The surface of thioredoxin covered by this antibody Fv spanned two helices, a stretch of β-strand and the loops beside them, and it mixed hydrophobic side chains with exposed charges. All structures and binding effects described here were predicted by computation, and none was measured.

Thioredoxin sequence: MAILHITKENFEKEVLQSKEPVVVDFWASWCGPCKALAPILEEVDAELAGTVKVAKINIDEEEELAAQFRVMSIPTLLLFKNGEVVNKSVGLAPKEEVVAFAKF

Starting Fv: VH: QVQLVQSGAEVKKPGASVKVSCKAFGYLFEAYNIHWVRQAPGQGLEWVGWIDPESGNTNYAQKFQGRVTMTRDTSISTAYMELSRLRSDDTAVYYCARLNQYHRPLDIWGQGTMVTVSS VL: DIQMTQSPSSVSASVGDRVTIACRASESVGNLLNWYQQRPGKAPQLLIYAASRLQSGVPSRFSGSGSGTDFTLTINSLQPEDFATYYCQQSYSSSLTFGGGTKLEIK

In silico complex, binder last:
Amino acid sequence: MAILHITKENFEKEVLQSKEPVVVDFWASWCGPCKALAPILEEVDAELAGTVKVAKINIDEEEELAAQFRVMSIPTLLLFKNGEVVNKSVGLAPKEEVVAFAKF
Amino acid sequence: QVQLVQSGAEVKKPGASVKVSCKAFGYLFEAYNIHWVRQAPGQGLEWVGWIDPESGNTNYAQKFQGRVTMTRDTSISTAYMELSRLRSDDTAVYYCARLNQYHRPLDIWGQGTMVTVSS
Amino acid sequence: DIQMTQSPSSVSASVGDRVTIACRASESVGNLLNWYQQRPGKAPQLLIYAASRLQSGVPSRFSGSGSGTDFTLTINSLQPEDFATYYCQQSYSSSLTFGGGTKLEIK
């Protein structure tokens, strides 16, 4: 399954109403560490396909969503389970840590 | 699974203080503000204030300024509300409730804590 | 503070009826208006958020509408479990306020 691109229009359906846990990456195109995390997230998405969804929110395009979740620095990963934030990770992390984060 | 569990009922005399606890389960406690709302017998809902568990920042309704203190202990996922110089008209059920940042509803409520102030 | 005025304060209705409850804010709250149901002796429960969005698990007979200052909760085809008190509440301000409540009683 390809990584989902989230906007205010699909956030509720794809993240909050998801039956699977969702890792949501808050990122921006100007963010170097975000660019370094992107290929790691592609690997995590492939490895966890069918058990965890991976999604991305561009904070420049979705300022309201970023503000609602108080994203103060990027990259920030939030783990949603059954519509609830259950885990948070700030900054670049290696694949093994992202996988552990996603399975929390 | 997701729930807020509050401390038990309290009976206090006028002039005393009360501290009510609210323990969170099933979500990242620091990710959501905790609001306190009270309801006097037979009356409507009255907002008391909120705490941001991540920062410890608070905002209190003007009516309660100087008498209410909200705190938290993130290591045990617990919020507290302390109300001092109690009066008989503080007799109420005190609820904690979680604010969901997504459109800002109070989406999870504790069971309520009855505080009775009588001489 | 933003004042929230609910009307009516109480309504008597029968199972199967359609009921409409109004909520007015003293200044615009955009769509940041929530509705809660409170059954006797229980904590309030979220019913509708963002003026018109149903909380998970809420039956489709409930609907909300409005924006700005004027909002409406509608219950189509009342069921026995719907007899409760309903509150609106604005989340536009960091200082939340509730309407005075509407008690829905069985006729």

Antibody residues are marked VH or VL and numbered sequentially along each chain; residues without a chain label belong to thioredoxin. Along the target's strand, VH Leu28 made a backbone-to-backbone hydrogen bond with Val85 and lay against Val85 through Lys88. VH Ala31 and VH Tyr32 also met Val85, while VH Arg98 paired with Glu84 and VH Glu54 with Lys88. The loop residue Arg70 was held by VH Asn33 and VH Asp52. On the helices, VH Gln101 rested against Gln68, VH Tyr102 covered Phe11, Glu12 and Leu16, and VL Tyr49 and VL Arg53 converged on Glu12. Each step was made from, and compared with, the best design so far, called the reference.

The first step put asparagine in place of VL Arg53, in CDR-L2, and was computed to be about neutral. The salt bridge to Glu12 disappeared, and the shorter, uncharged amide found no lasting partner. In this background the ion pair appeared dispensable, and the starting design remained the reference.

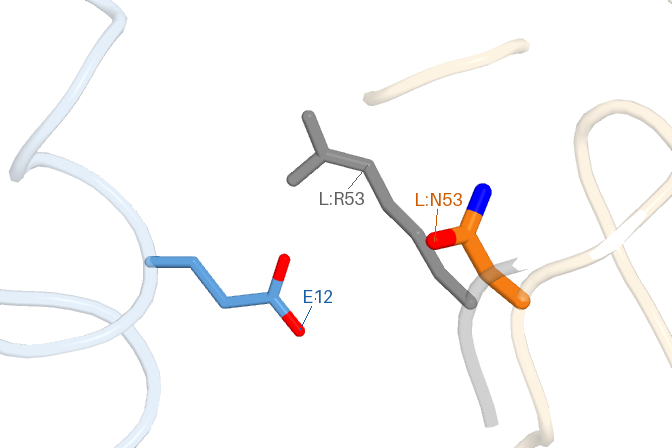
Asparagine in place of VL Arg53 near Glu12, with the old side chain gray, the new one orange and the target's residues blue. Here and below, any dashes link polar atoms that lie close in one sampled model; a bond that most other predictions lack is treated as absent in the text.

Leucine in place of the same VL Arg53 also left predicted binding essentially unchanged. It only grazed Glu12, with no charge to complement the carboxylate. An exposed salt bridge can cost nearly as much in desolvation as it returns, which may explain the tolerance. The arginine stayed.

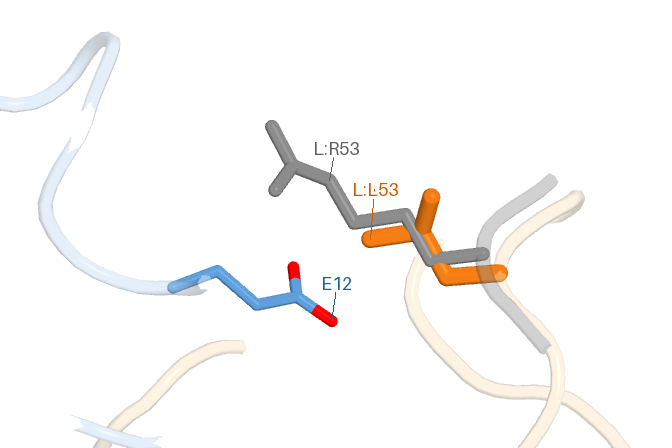
Leucine in place of VL Arg53, beside Glu12.

Arginine in place of VH Tyr32, combined with leucine in place of VL Tyr49, gave a predicted loss. The CDR-H1 tyrosine had lain against Val85 and hydrogen-bonded to its backbone, whereas arginine merely brushed Phe69, Arg70 and Val85. The leucine gave up the framework tyrosine's hydrogen bond to Glu12, and VH Tyr102 lost its packing against that glutamate too. Both ends of the interface had changed, so the loss could not be assigned to either substitution.

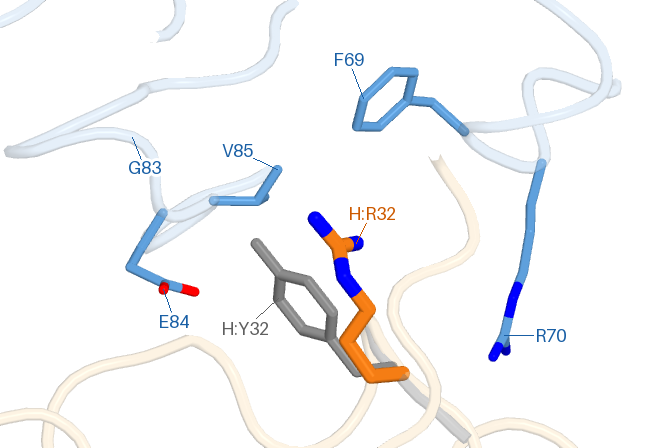
Arginine in place of VH Tyr32, with Phe69, Arg70, Glu84 and Val85.

With glutamate in place of VH Asp52, in CDR-H2, the Fv was about as likely to bind, by the model. The longer side chain kept the salt bridge to Arg70 and added some packing against it. The charge seemed to matter more than its exact reach, and aspartate was retained.

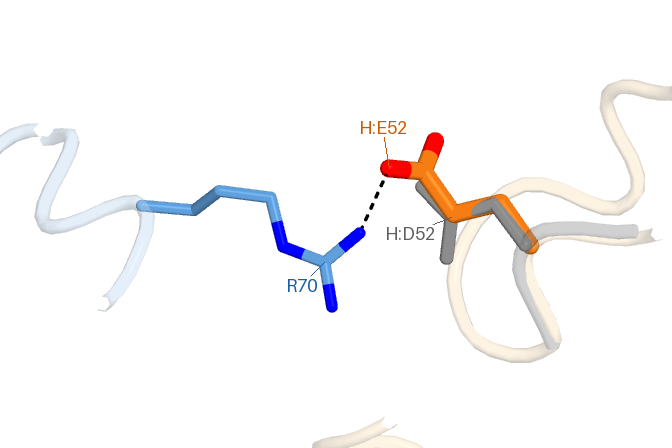
Glutamate in place of VH Asp52, beside Arg70.

Proline in place of VH Gln101, in CDR-H3, was computed to be favorable. The contact shifted from Gln68 to Phe69, whose aromatic ring is a suitable partner for proline's nonpolar one. Proline also restricts the backbone and may have steadied the loop next to VH Tyr102. This variant became the reference.

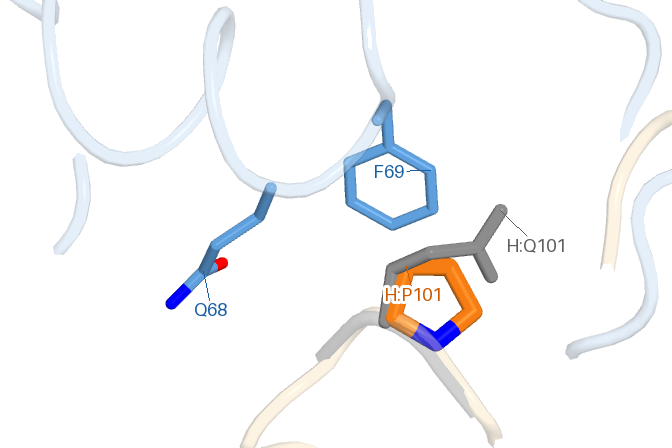
Proline in place of VH Gln101, with Gln68 and Phe69.

Serine in place of VH Arg98 brought a large predicted loss. The arginine, at the base of CDR-H3, had formed a salt bridge with Glu84, and without it the Fv could not be placed reliably on the target. Serine is short and neutral, so it probably both broke the pair and left Glu84 facing the nearby VH Asp107 with no compensating positive charge.

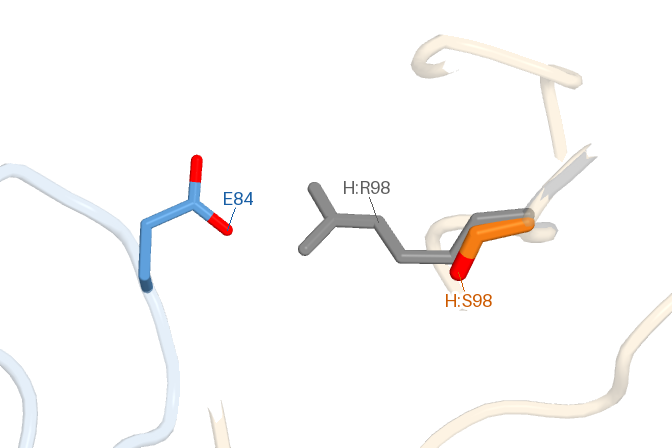
Serine in place of VH Arg98 near Glu84, with the variant superimposed on the reference pose.

When tyrosine was put in place of VH Pro101, the modelled interface deteriorated sharply. The tyrosine lay against Gln68 and Arg70 and hydrogen-bonded to the latter, but the contact with Phe69 was gone, and VH Leu28 no longer rested on Lys88. The bulkier residue and freer backbone may have shifted the fit by more than a new hydrogen bond could repay.

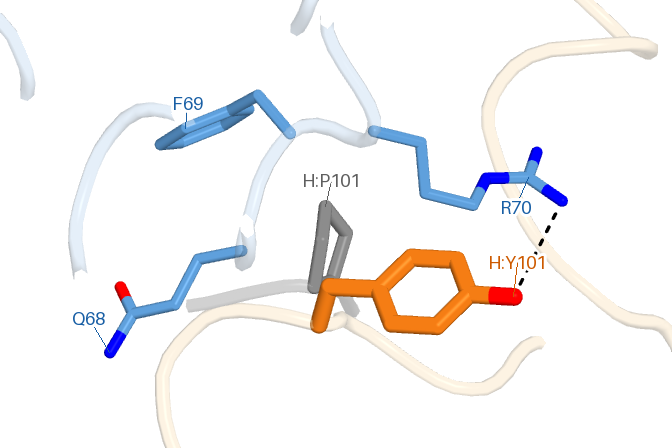
Tyrosine in place of VH Pro101, with Gln68, Phe69 and Arg70.

The next step paired leucine in place of VH Tyr32 with asparagine in place of VH Tyr102, and was computed to be strongly unfavorable. In the reference, VH Tyr32 hydrogen-bonded to Glu84 as well as to the Val85 backbone, while VH Tyr102 covered Phe11, Glu12 and Leu16 and hydrogen-bonded to Glu12. The variant had no dependable bound arrangement. Removing an aromatic ring from both the strand and the helical patch was the likely cause, though their shares could not be separated.

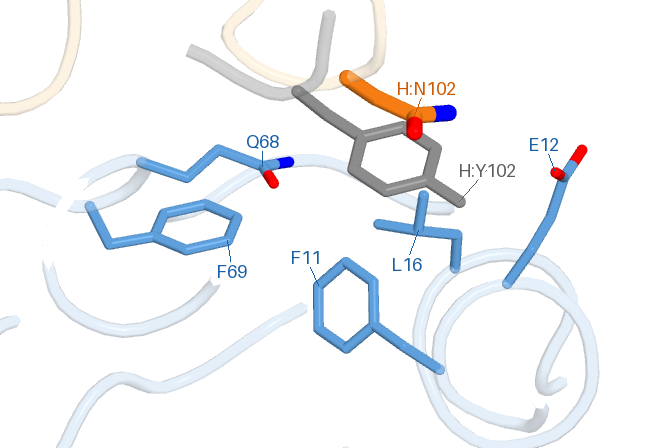
Asparagine in place of VH Tyr102, with Phe11, Glu12, Leu16, Gln68 and Phe69.

Isoleucine in place of VH Asp52 made the Fv much less likely to bind, by the model. Aspartate had paired with Arg70, and no well-defined complex emerged in its absence. Since glutamate had been tolerated earlier, this position appeared to need a carboxylate, for which a branched hydrocarbon is no replacement beside a guanidinium group.

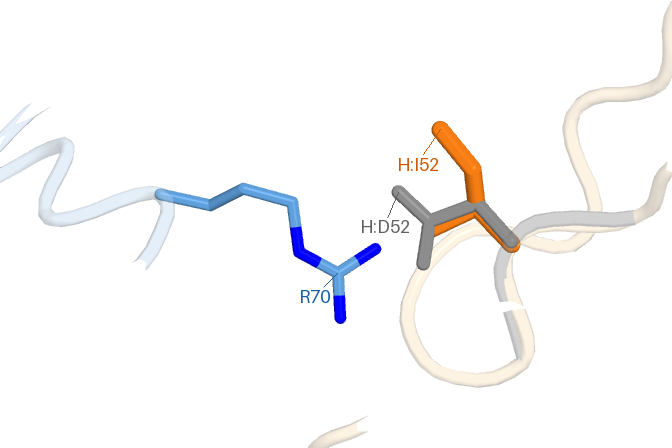
Isoleucine in place of VH Asp52 near Arg70, overlaid on the reference pose.

Asparagine in place of VL Arg53 was then tried with VH Pro101 present, and gave a large predicted loss. The arginine had still been paired with Glu12, and this time its removal left the binding geometry uncertain. The contacts did not explain the difference from the first step. A substitution that is neutral in one background evidently cannot be assumed neutral in another.

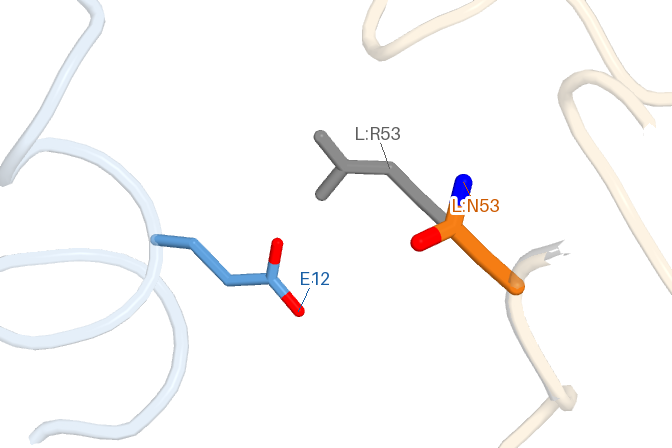
Asparagine in place of VL Arg53 near Glu12, superimposed on the reference pose.

Phenylalanine in place of VH Tyr102 was computed to be unfavorable. The ring still covered Phe11, Glu12 and Leu16, but the hydrogen bond to Glu12 was lost. Because the two residues differ only by a hydroxyl, the comparison suggested that this group contributed beyond the ring's packing, at least in this reference.

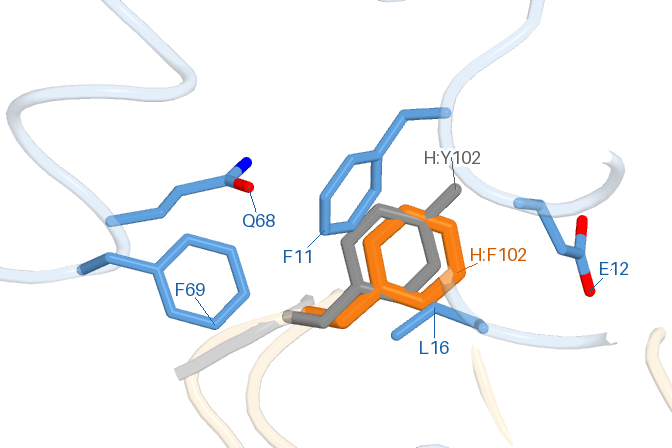
Phenylalanine in place of VH Tyr102, with Phe11, Glu12 and Leu16 among the residues drawn.

With arginine in place of VH Tyr32, now on its own, the modelled interface deteriorated severely. The tyrosine had packed against Val85 and hydrogen-bonded to both its backbone and Glu84; the variant could not be positioned with confidence. Although arginine might seem a good match for Glu84, its flexible chain apparently could not stand in for a flat ring carrying a well-placed hydroxyl.

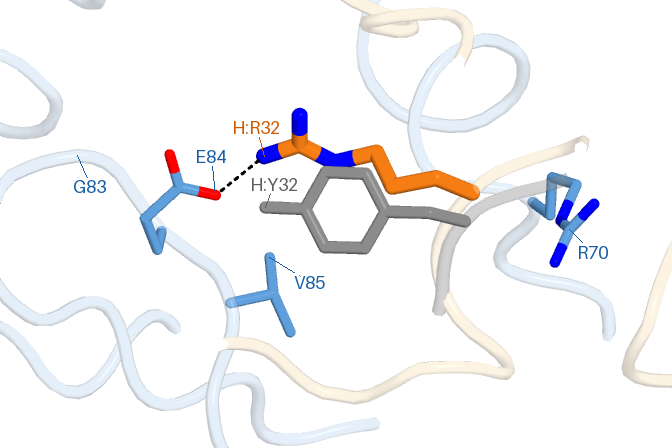
Arginine in place of VH Tyr32, with Arg70, Gly83, Glu84 and Val85.

Aspartate in place of VH Asn33, together with alanine in place of VH Pro105, produced a predicted gain. The CDR-H1 hydrogen bond to Arg70 became a salt bridge, so the target's arginine now met a second carboxylate alongside VH Asp52. Neither residue at VH position 105 made a persistent target contact. The added charge was a plausible explanation, but an effect of alanine on the shape of CDR-H3 could not be excluded. Both substitutions entered the reference.

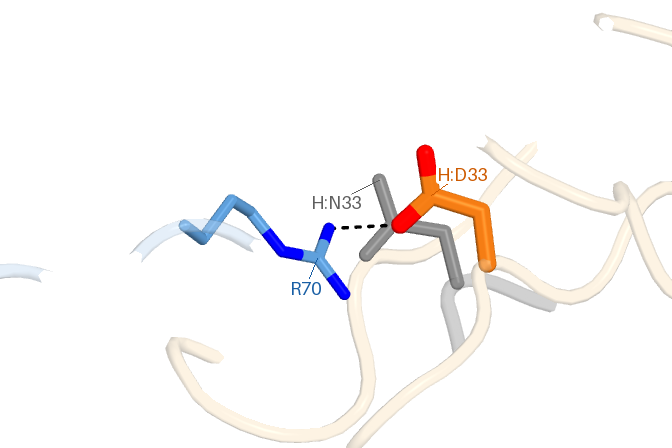
Aspartate in place of VH Asn33, beside Arg70.

Tryptophan in place of VL Tyr49 made the Fv more likely to bind, by the model, and was carried forward. The tyrosine's hydrogen bond to Glu12 gave way to a glancing contact, so the target contacts did not account for the gain. The larger ring might have supported the neighboring antibody loops, but that remained conjecture.

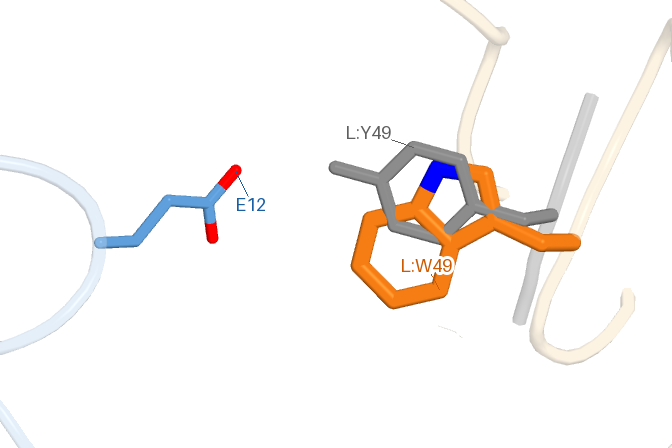
Tryptophan in place of VL Tyr49, beside Glu12.

Leucine in place of VH Gly26, with glutamine in place of VH Glu54, was computed to be unfavorable. Leucine, like glycine before it, only skimmed Val86, while glutamine reduced the salt bridge with Lys88 to a neutral hydrogen bond. The missing charge could have been responsible, as could the loss of glycine's backbone freedom in CDR-H1.

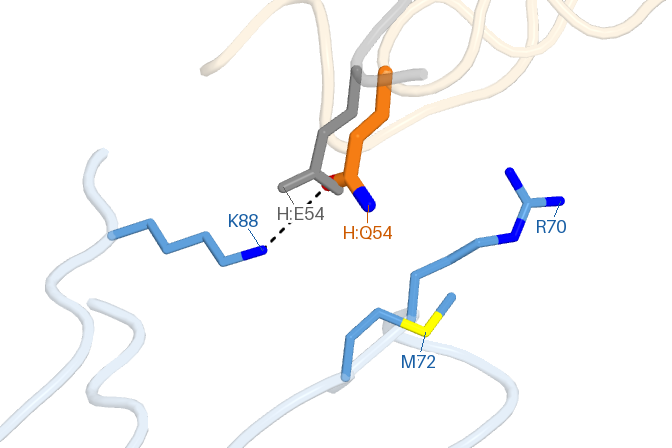
Glutamine in place of VH Glu54, with Arg70, Met72 and Lys88.

Lysine in place of VH Tyr27 led to a large predicted loss. The tyrosine had made only marginal contact with Glu84, Val85 and Val86, yet the variant had no reliable bound pose. An aromatic residue here often packs into the antibody itself and shapes CDR-H1, so its removal may have disturbed the adjacent VH Leu28 on the target's strand.

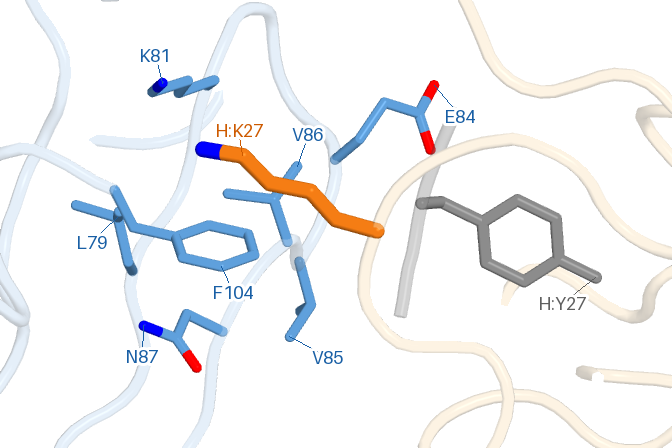
Lysine in place of VH Tyr27, overlaid on the reference pose, with Glu84, Val85, Val86 and their neighbors.

Aspartate in place of VH Tyr102 was computed to be strongly unfavorable. In this reference the tyrosine reached Leu65 as well as Phe11, Glu12 and Leu16. Aspartate kept contact with Phe11 and Leu16 but lost Leu65 and set a negative charge close to Glu12, whose salt bridge with VL Arg53 also vanished. Repulsion and poorer coverage of the hydrophobic patch probably acted together.

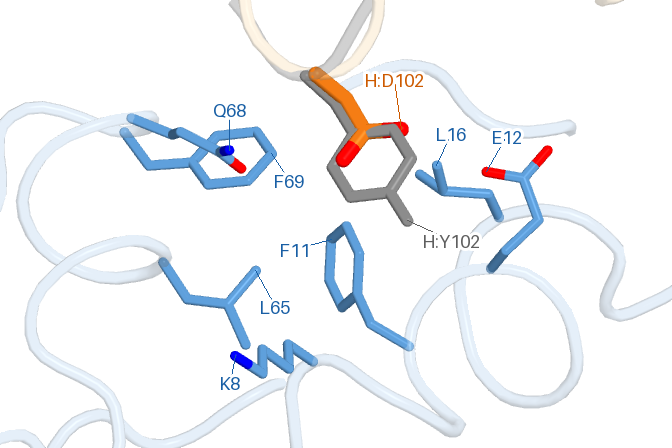
Aspartate in place of VH Tyr102, with Phe11, Glu12, Leu16, Leu65 and surrounding residues.

The highest-ranked design of the series carried VH Asp33, VH Pro101, VH Ala105 and VL Trp49. By the model it was far more likely to bind than the starting Fv, and its interface was predicted with confidence.

Final Fv: VH: QVQLVQSGAEVKKPGASVKVSCKAFGYLFEAYDIHWVRQAPGQGLEWVGWIDPESGNTNYAQKFQGRVTMTRDTSISTAYMELSRLRSDDTAVYYCARLNPYHRALDIWGQGTMVTVSS VL: DIQMTQSPSSVSASVGDRVTIACRASESVGNLLNWYQQRPGKAPQLLIWAASRLQSGVPSRFSGSGSGTDFTLTINSLQPEDFATYYCQQSYSSSLTFGGGTKLEIK

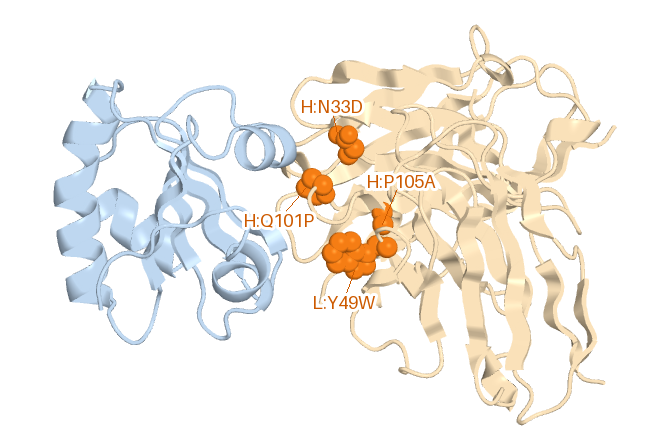
The whole final complex, with thioredoxin pale blue, the Fv pale orange and the side chains that differ from the start as orange spheres.

Taken together, the predictions favored a binder that engaged the strand, the Arg70 loop and the helical patch at once. On the strand, this meant the backbone pairing of VH Leu28 with Val85, tyrosines at VH positions 27 and 32, arginine at VH 98 opposite Glu84 and, less certainly, glutamate at VH 54 opposite Lys88. Around Arg70 they favored a carboxylate at VH 52, with a second at VH 33 supported only in combination with VH Ala105. On the helices they favored compact proline at VH 101 against Phe69, tyrosine at VH 102 over Phe11, Leu16 and Leu65, and arginine at VL 53 opposite Glu12, with tryptophan nearby at VL 49. They argued against removing the charged partners of Glu84, Arg70 or, once VH Pro101 was present, Glu12. They also disfavored tyrosine at VH 101, an acid at VH 102, and flexible basic side chains in place of the CDR-H1 tyrosines, even where the ring scarcely met the target.